The target is a VapC family toxin from a type II toxin-antitoxin system of a Candidatus Bathyarchaeota archaeon. The site spans helices and loops that mix charged, aromatic and aliphatic side chains.

Target sequence: MDAMRLVDADILSYALFRKHDAHPYCWPLLQNAIHGRISVAIATVSMLEAYHALVEDYMVERDEAFRKLDALARSRRIKFLPMTIDIARKAIEVAKIHEVRSFDANLVASAETNGISVIMSNDKHVARLCRERGLILENPIPEEVTKKMRL

Starting nanobody sequence: QVQLQESGGGLVQAGGSLRLSCAKSGRSSSINIMGWFRQAPGKEREFVAAIILRFNVTNYADSVKGRFTILRDKGMNTAYLQMNSLEPEDTAVYYCAAREPVRGFGRRKYFWGQGTQVTVSS

This is the structural model for those sequences.
């Protein structure tokens, strides 16, 4: 209900994979977004990243991964951010300046272009980029759980 | 690099059982999936089974469902393939496979063992 949050693909994939250690923390966030209890944006590229992770890294069946993401894509309460040439140009500049991967830069460029100051992610490279760009990083996953995930 | 060592292959009569082992070593801490493929003479390599090490989630080819079970040790360094009710058409070289996650759309690179022969006689 406060500021809009741009949600990274890692959070999406944890929310959509029930057996993930982070699922209990990411799934309620996604449910709140679907029901309009919190304001969330998702970059359309992050939807593709999440599909890839579900199928390739978590061995979710393709039809199931499709159904989950297609249902999410039909939400009327989530703002989906299209990839545009202006966002791509900004992402390339961000990647150059901060020496970060292009997908991390794209997330930040999408947030800045759409007036979003809060990014939800568990990625430490995204966290560093947020600090350098003056954006707020939120991680819904408790630190003790993230330590377990690194094992 | 990641190294995979298979063992447990051999000759068995139809209806019998065999257990294959594959141990990973080297710079292997980022490996998230291990599995088994097989290749019979004159045929393409085909998927048999896979396991997500951390979550103990398994997947099987239709041809082996109900007969084969993929397992891992608690330390997540060894995958096992328990093969029951073996048939002559299970005869193949069985290859251990392993892979790492990659952010974005990068290709998942498989690491392969050298293979172990399984022969099922009638």
């Amino acid at each position: 209900m406060d500021a809009m949050r741009l949600v990274d693909a890692d959070i999406l994939s944890y929310a959509l994979f029930r057996k993930h250690d982070a699922h209990p923390y990411c799934w309620p966030l996604l449910q709140n977004a679907i029901h309009g209890r919190i304001s969330v944006a998702i970059a359309t590229v992050s939807m593709l990243e999440a599909y890839h992770a579900l199928v390739e890294d978590y061995m979710v069946e393709r039809d199931e991964a499709f159904r989950k993401l297609d249902a999410l894509a039909r939400s009327r309460r989530i703002k989906f951010l299209p990839m545009t040439i202006d966002i791509a140009r900004k992402a390339i500049e961000v990647a150059k300046i901060h020496e970060v991967r292009s997908f991390d830069a794209n997330l930040v460029a999408s947030a800045e272009t759409n007036g979003i100051s809060v990014i939800m992610s568990n990625d430490k490279h995204v966290a560093r980029l947020c600090r350098e760009r003056g954006l707020i990083l939120e991680n819904p996953i408790p630190e003790e759980v993230t330590k377990k995930m690194r094992l | 690099q990641v190294q995979l060592q298979e063992s447990g292959g051999g000759l068995v009569q139809a209806g019998g059982s065999l257990r294959l082992s594959c141990a990973k070593s080297g710079r292997s801490s980022s490996i998230n999936i291990m599995g088994w493929f097989r290749q019979a003479p004159g045929k393409e390599r085909e998927f048999v089974a896979a396991i997500i090490l951390r979550f103990n989630v398994t997947n099987y080819a239709d041809s082996v469902k109900g007969r084969f079970t993929i397992l891992r040790d608690k330390g997540m360094n060894t995958a096992y393939l328990q093969m029951n009710s073996l048939e002559p058409e299970d005869t193949a070289v069985y290859y251990c496979a392993a892979r790492e996650p990659v952010r974005g759309f990068g290709r998942r690179k498989y690491f392969w063992g050298q293979g172990t022969q399984v022969t099922v006689s009638s």

All structures and binding effects here are computed, and none is measured. Numbering runs sequentially along each chain, without an antibody scheme. Each candidate makes replacements in the working design, the best nanobody so far.

Problem: What does F55L do in CDR2?

Solution: It is predicted to impair binding. Phe55 lies against the target's Phe17, Lys19, His20 and Tyr58. Leucine may cover this patch less well, though the candidate cannot be placed reliably.

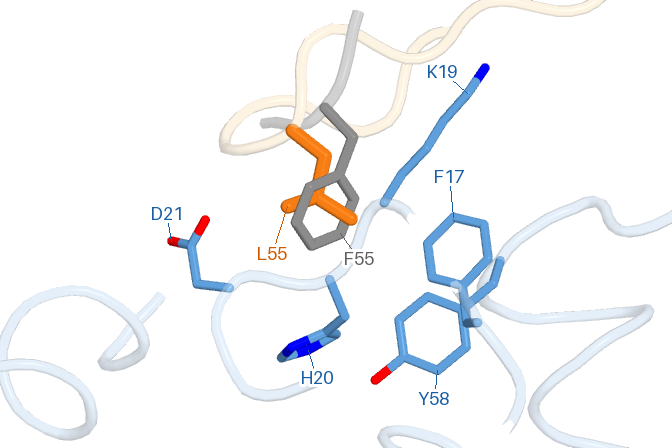
F55L, old side chain gray and new orange, with target Phe17, Lys19, His20 and Tyr58 in blue. In every panel, a dashed line is a polar contact in that particular model; the text counts only contacts that most of the models share.

Problem: How does R103P fare in CDR3?

Solution: Predicted binding is impaired. Arg103 forms salt bridges with target Asp8, Glu49 and Asp104. Proline removes the charge and may distort the loop backbone, but no dependable structure shows what happens.

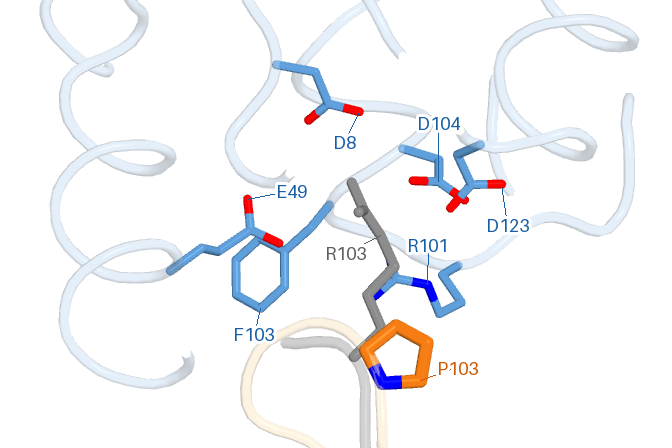
R103P near target Asp8, Glu49, Arg101 and Asp104.

Problem: What follows from V102Y, next door?

Solution: This is also predicted to impair binding. Val102 only grazes target Asp57. Tyrosine might be too bulky, although its placement is uncertain.

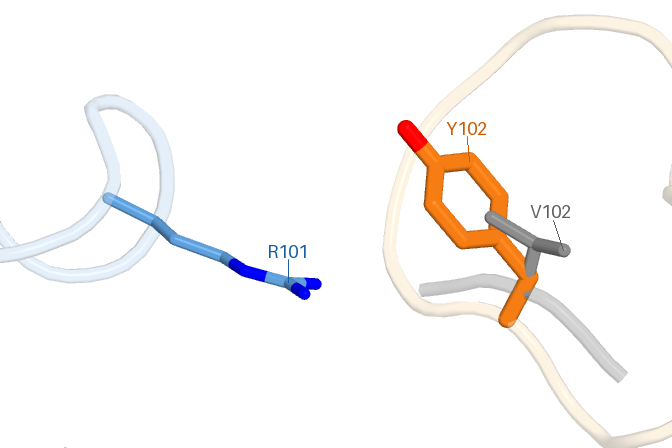
V102Y with target Arg101.

Problem: Does I52V, which trims one carbon from CDR2, matter?

Solution: Yes, it is predicted to improve binding, and it enters the working design. Valine keeps isoleucine's contacts with target Tyr58 and Met59, while binder Val57 now reaches that methionine too. The smaller side chain may let the loop settle closer.

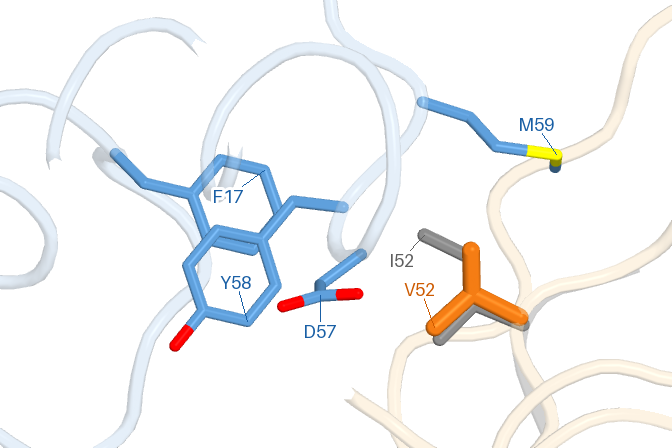
I52V beside target Tyr58 and Met59.

Problem: What about R54G in CDR2 together with R99K in CDR3?

Solution: The pair is predicted to impair binding, so neither is kept. Arg54 makes a salt bridge to target Asp21, hydrogen-bonds to the backbone of Lys148 and touches Met149. Binder Arg99 engages both the charge and the backbone of target Glu56. The new arrangement is unresolved, and this candidate alone cannot apportion blame.

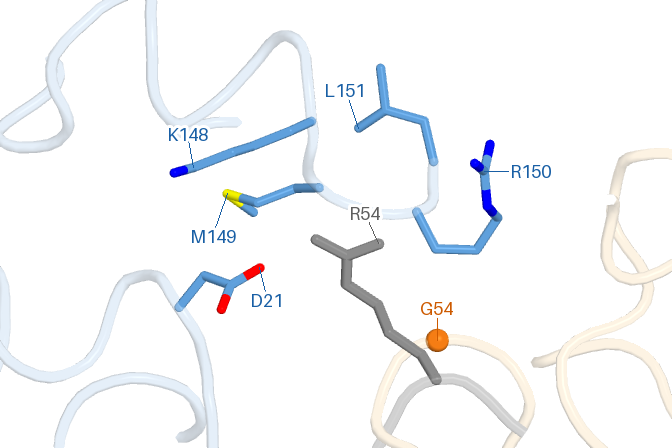
R54G near target Asp21, Lys148 and Met149.

Problem: And R99K alone?

Solution: Predicted binding improves, and Lys99 is carried forward. Arginine's links to target Glu56 give way to a salt bridge with Asp57, so a positive charge still faces this acidic pair. That points to R54G as the earlier liability.

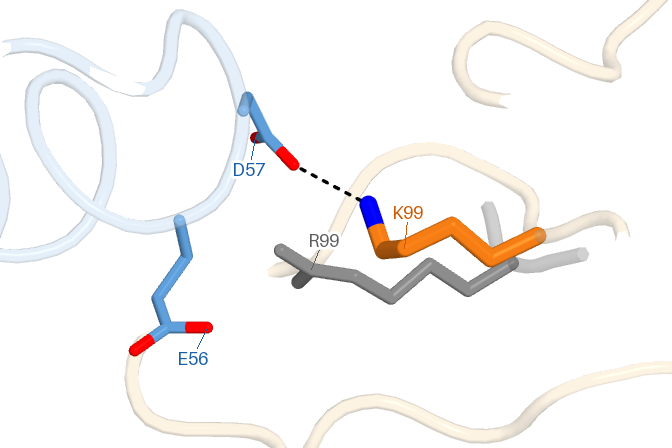
R99K with target Glu56 and Asp57.

Problem: What happens with R108Y in CDR3?

Solution: Predicted binding is essentially unchanged, and Arg108 stays. Tyrosine trades a salt bridge with target Glu56 for hydrogen bonds to His52 and Asp57, resting against His52 and Glu56. Binder Lys99 switches its salt bridge to target Glu56, and other contacts shift. Gains and losses plausibly cancel.

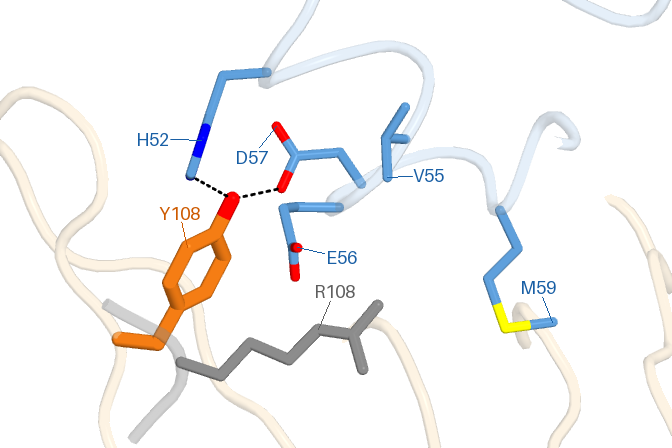
R108Y beside target His52, Glu56 and Asp57.

Problem: How does CDR1 respond to I33R?

Solution: The replacement is predicted to impair binding greatly. Ile33 sits against target Asp57 and Met59. Arginine keeps the methionine contact and hydrogen-bonds to the backbone of target Glu56, but binder Val102 loses its hold on target Glu56 and Asp57. Despite the nearby acids, a compact hydrophobic residue seems better suited here.

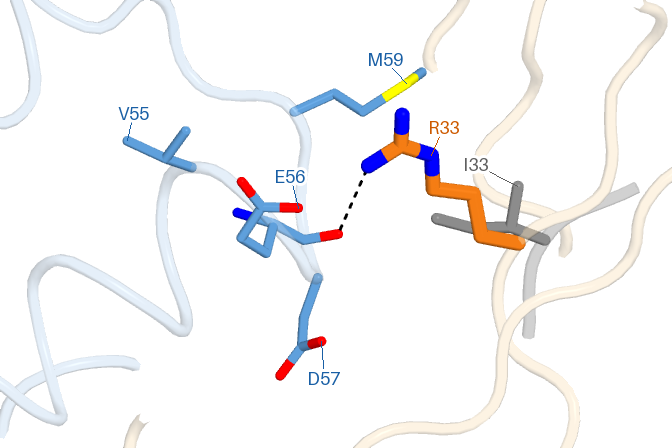
I33R near target Glu56, Asp57 and Met59.

Problem: What comes of F105V in CDR3?

Solution: It impairs predicted binding. Both side chains meet target Leu48, Glu49, His52 and Phe103, so the contact partners do not explain the loss. Valine may simply fill this partly hydrophobic space less completely.

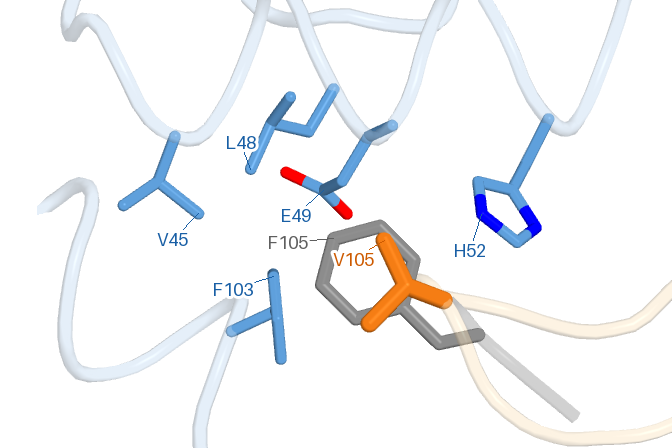
F105V among target Leu48, Glu49, His52 and Phe103.

Problem: Where does P101D in CDR3 lead?

Solution: Binding is predicted to be severely impaired. Pro101 just brushes target Asp57, and the new complex cannot be modelled with confidence. Aspartate could repel that acid, or the loop could need proline's rigidity.

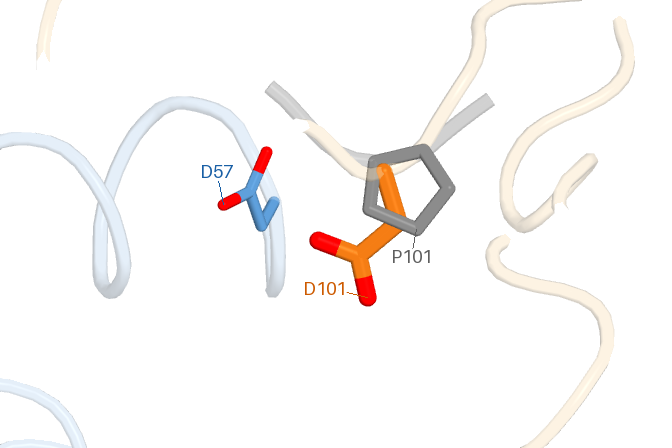
P101D with target Asp57.

Problem: What do F105L and G106E do together in CDR3?

Solution: They are predicted to improve binding greatly, and both join the working design. Leucine retains phenylalanine's contacts with target Leu48, Glu49, His52 and Phe103. Where binder Gly106 hardly reaches target His52, Glu106 hydrogen-bonds to it through its own backbone. The loop may be better seated, but neither replacement can be credited alone.

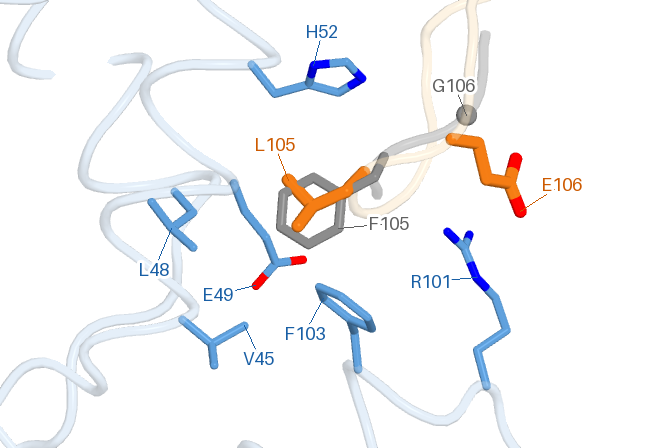
F105L and G106E near target Leu48, Glu49, His52 and Phe103.

Problem: What does adding a hydroxyl through F55Y change?

Solution: It is predicted to improve binding, and Tyr55 is kept. The ring still lies against target Phe17, Lys19, His20 and Tyr58 and now meets Asp21, with hydrogen bonds to His20 and the Asp21 backbone. Tyrosine appears to satisfy the patch's polar edge while preserving the aromatic surface that leucine lacks.

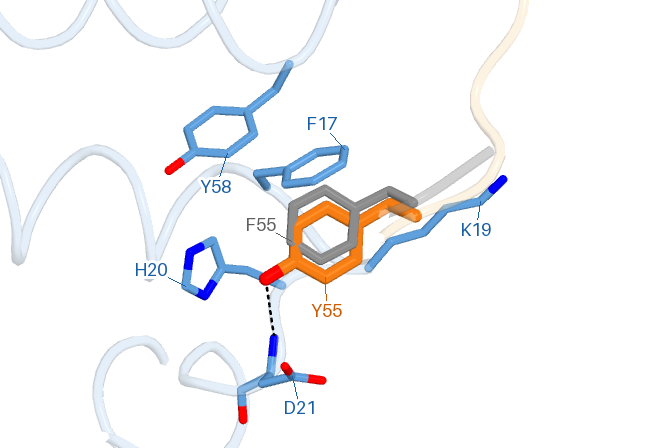
F55Y among target Phe17, Lys19, His20, Asp21 and Tyr58.

Problem: What is the effect of G104Y in CDR3?

Solution: Predicted binding is sharply impaired. Gly104 makes little contact, whereas tyrosine presses against target Leu48, Glu49, His52 and Phe103. Meanwhile, binder Asn32 and Tyr55 lose hydrogen bonds to target Asp57 and Asp21, respectively. Local bulk may displace the wider interface.

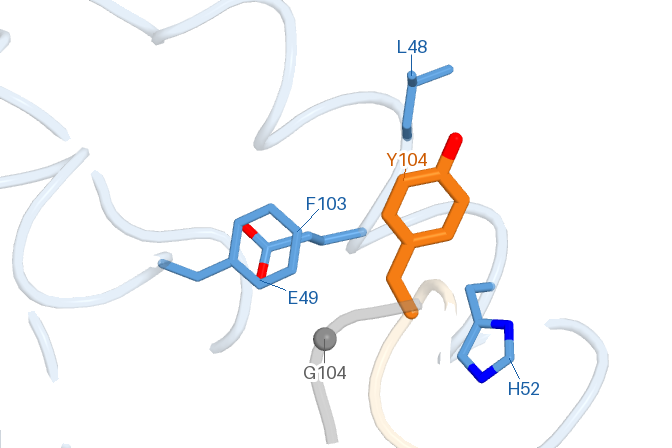
G104Y beside target Leu48, Glu49, His52 and Phe103.

Problem: What if V52I and L105F restore two starting residues?

Solution: Together they are predicted to impair binding. Ile52 still touches target Tyr58 and Met59, while binder Phe105 gains target Val45 but loses His52 and Phe103. Since isoleucine is already disfavored at binder position 52, phenylalanine's share remains unclear.

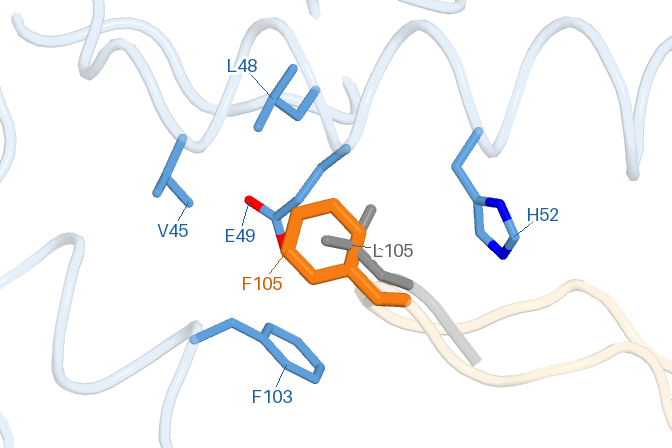
L105F with target Val45, Leu48, Glu49, His52 and Phe103.

Problem: How does the charge reversal R103E turn out?

Solution: Predicted binding holds about level, so Arg103 remains. In the working design it now lies against the like-charged target Arg101, which glutamate scarcely reaches. This indifference to charge suggests that proline's earlier cost comes from the backbone, although the surrounding design has changed.

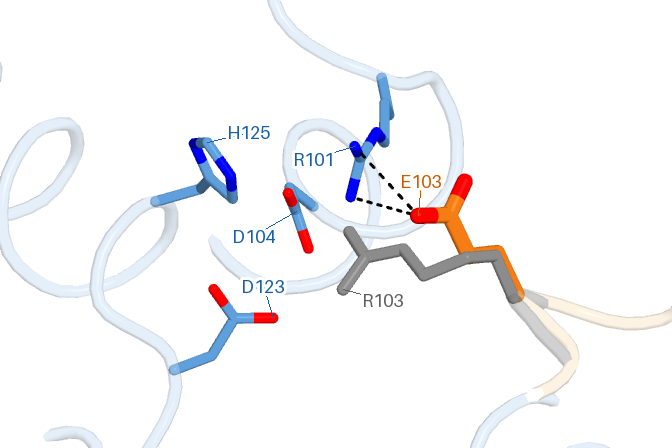
R103E near target Arg101, Asp104 and Asp123.

Problem: What about G104A, which adds only a methyl group?

Solution: Even this is predicted to impair binding greatly. Alanine makes fuller contact than glycine with target Glu49, His52 and Phe103, but binder Leu105 loses target Leu48 and binder Asn32 loses its bond to target Asp57. Taken with the tyrosine result, this suggests a need for glycine's small size or backbone freedom.

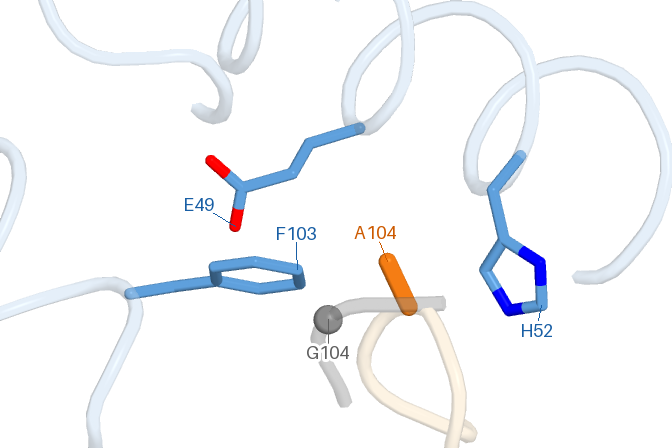
G104A beside target Glu49, His52 and Phe103.

Problem: What does V102K do beside the target's acidic pair?

Solution: It strongly impairs predicted binding. Val102 by now nestles against target His52 and Glu56, and its backbone hydrogen-bonds to Asp57. Lysine merely skims that aspartate, and binder Glu106 loses its backbone bond to target His52. Compact shape seems to matter more here than complementary charge.

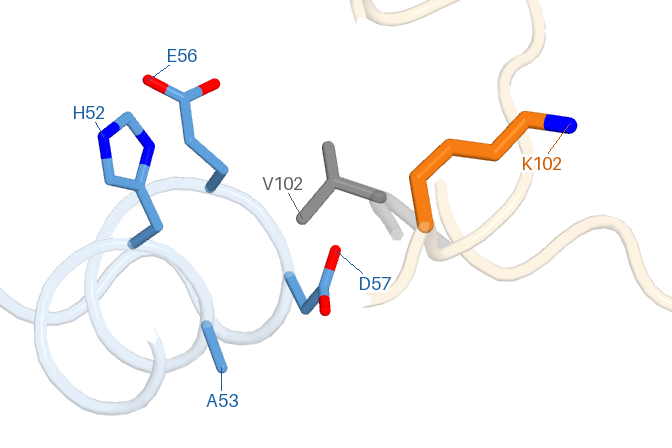
V102K with target His52, Glu56 and Asp57.

The best design overall carries I52V, F55Y, R99K, F105L and G106E. Together they are predicted to improve binding greatly over the start, with a confidently modelled interface.

Final sequence: QVQLQESGGGLVQAGGSLRLSCAKSGRSSSINIMGWFRQAPGKEREFVAAIVLRYNVTNYADSVKGRFTILRDKGMNTAYLQMNSLEPEDTAVYYCAAKEPVRGLERRKYFWGQGTQVTVSS

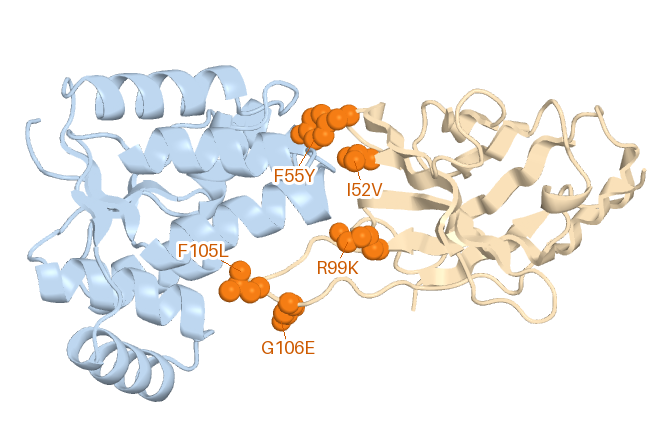
The final complex, target pale blue and binder pale orange, with side chains that differ from the start as orange spheres.

The predictions favor compact hydrophobic binder residues, Ile33 and Val52, around target Met59, and an aromatic ring that can hydrogen-bond, Tyr55, beside target His20 and Asp21. Positive binder residues meet the target's acids: Arg54 pairs with target Asp21, Lys99 with target Asp57, and the more replaceable Arg108 with target Glu56. Around target His52, the preferred CDR3 combines Val102 and Gly104 with the Leu105 and Glu106 pair, while position 103 accepts either arginine or glutamate.

On the binder, the predictions argue against adding a side chain at 104, placing long or bulky residues at 33 or 102, shrinking 105 to valine, or removing the ring at 55. Aspartate at 101, proline at 103 and probably glycine at 54 are also best avoided.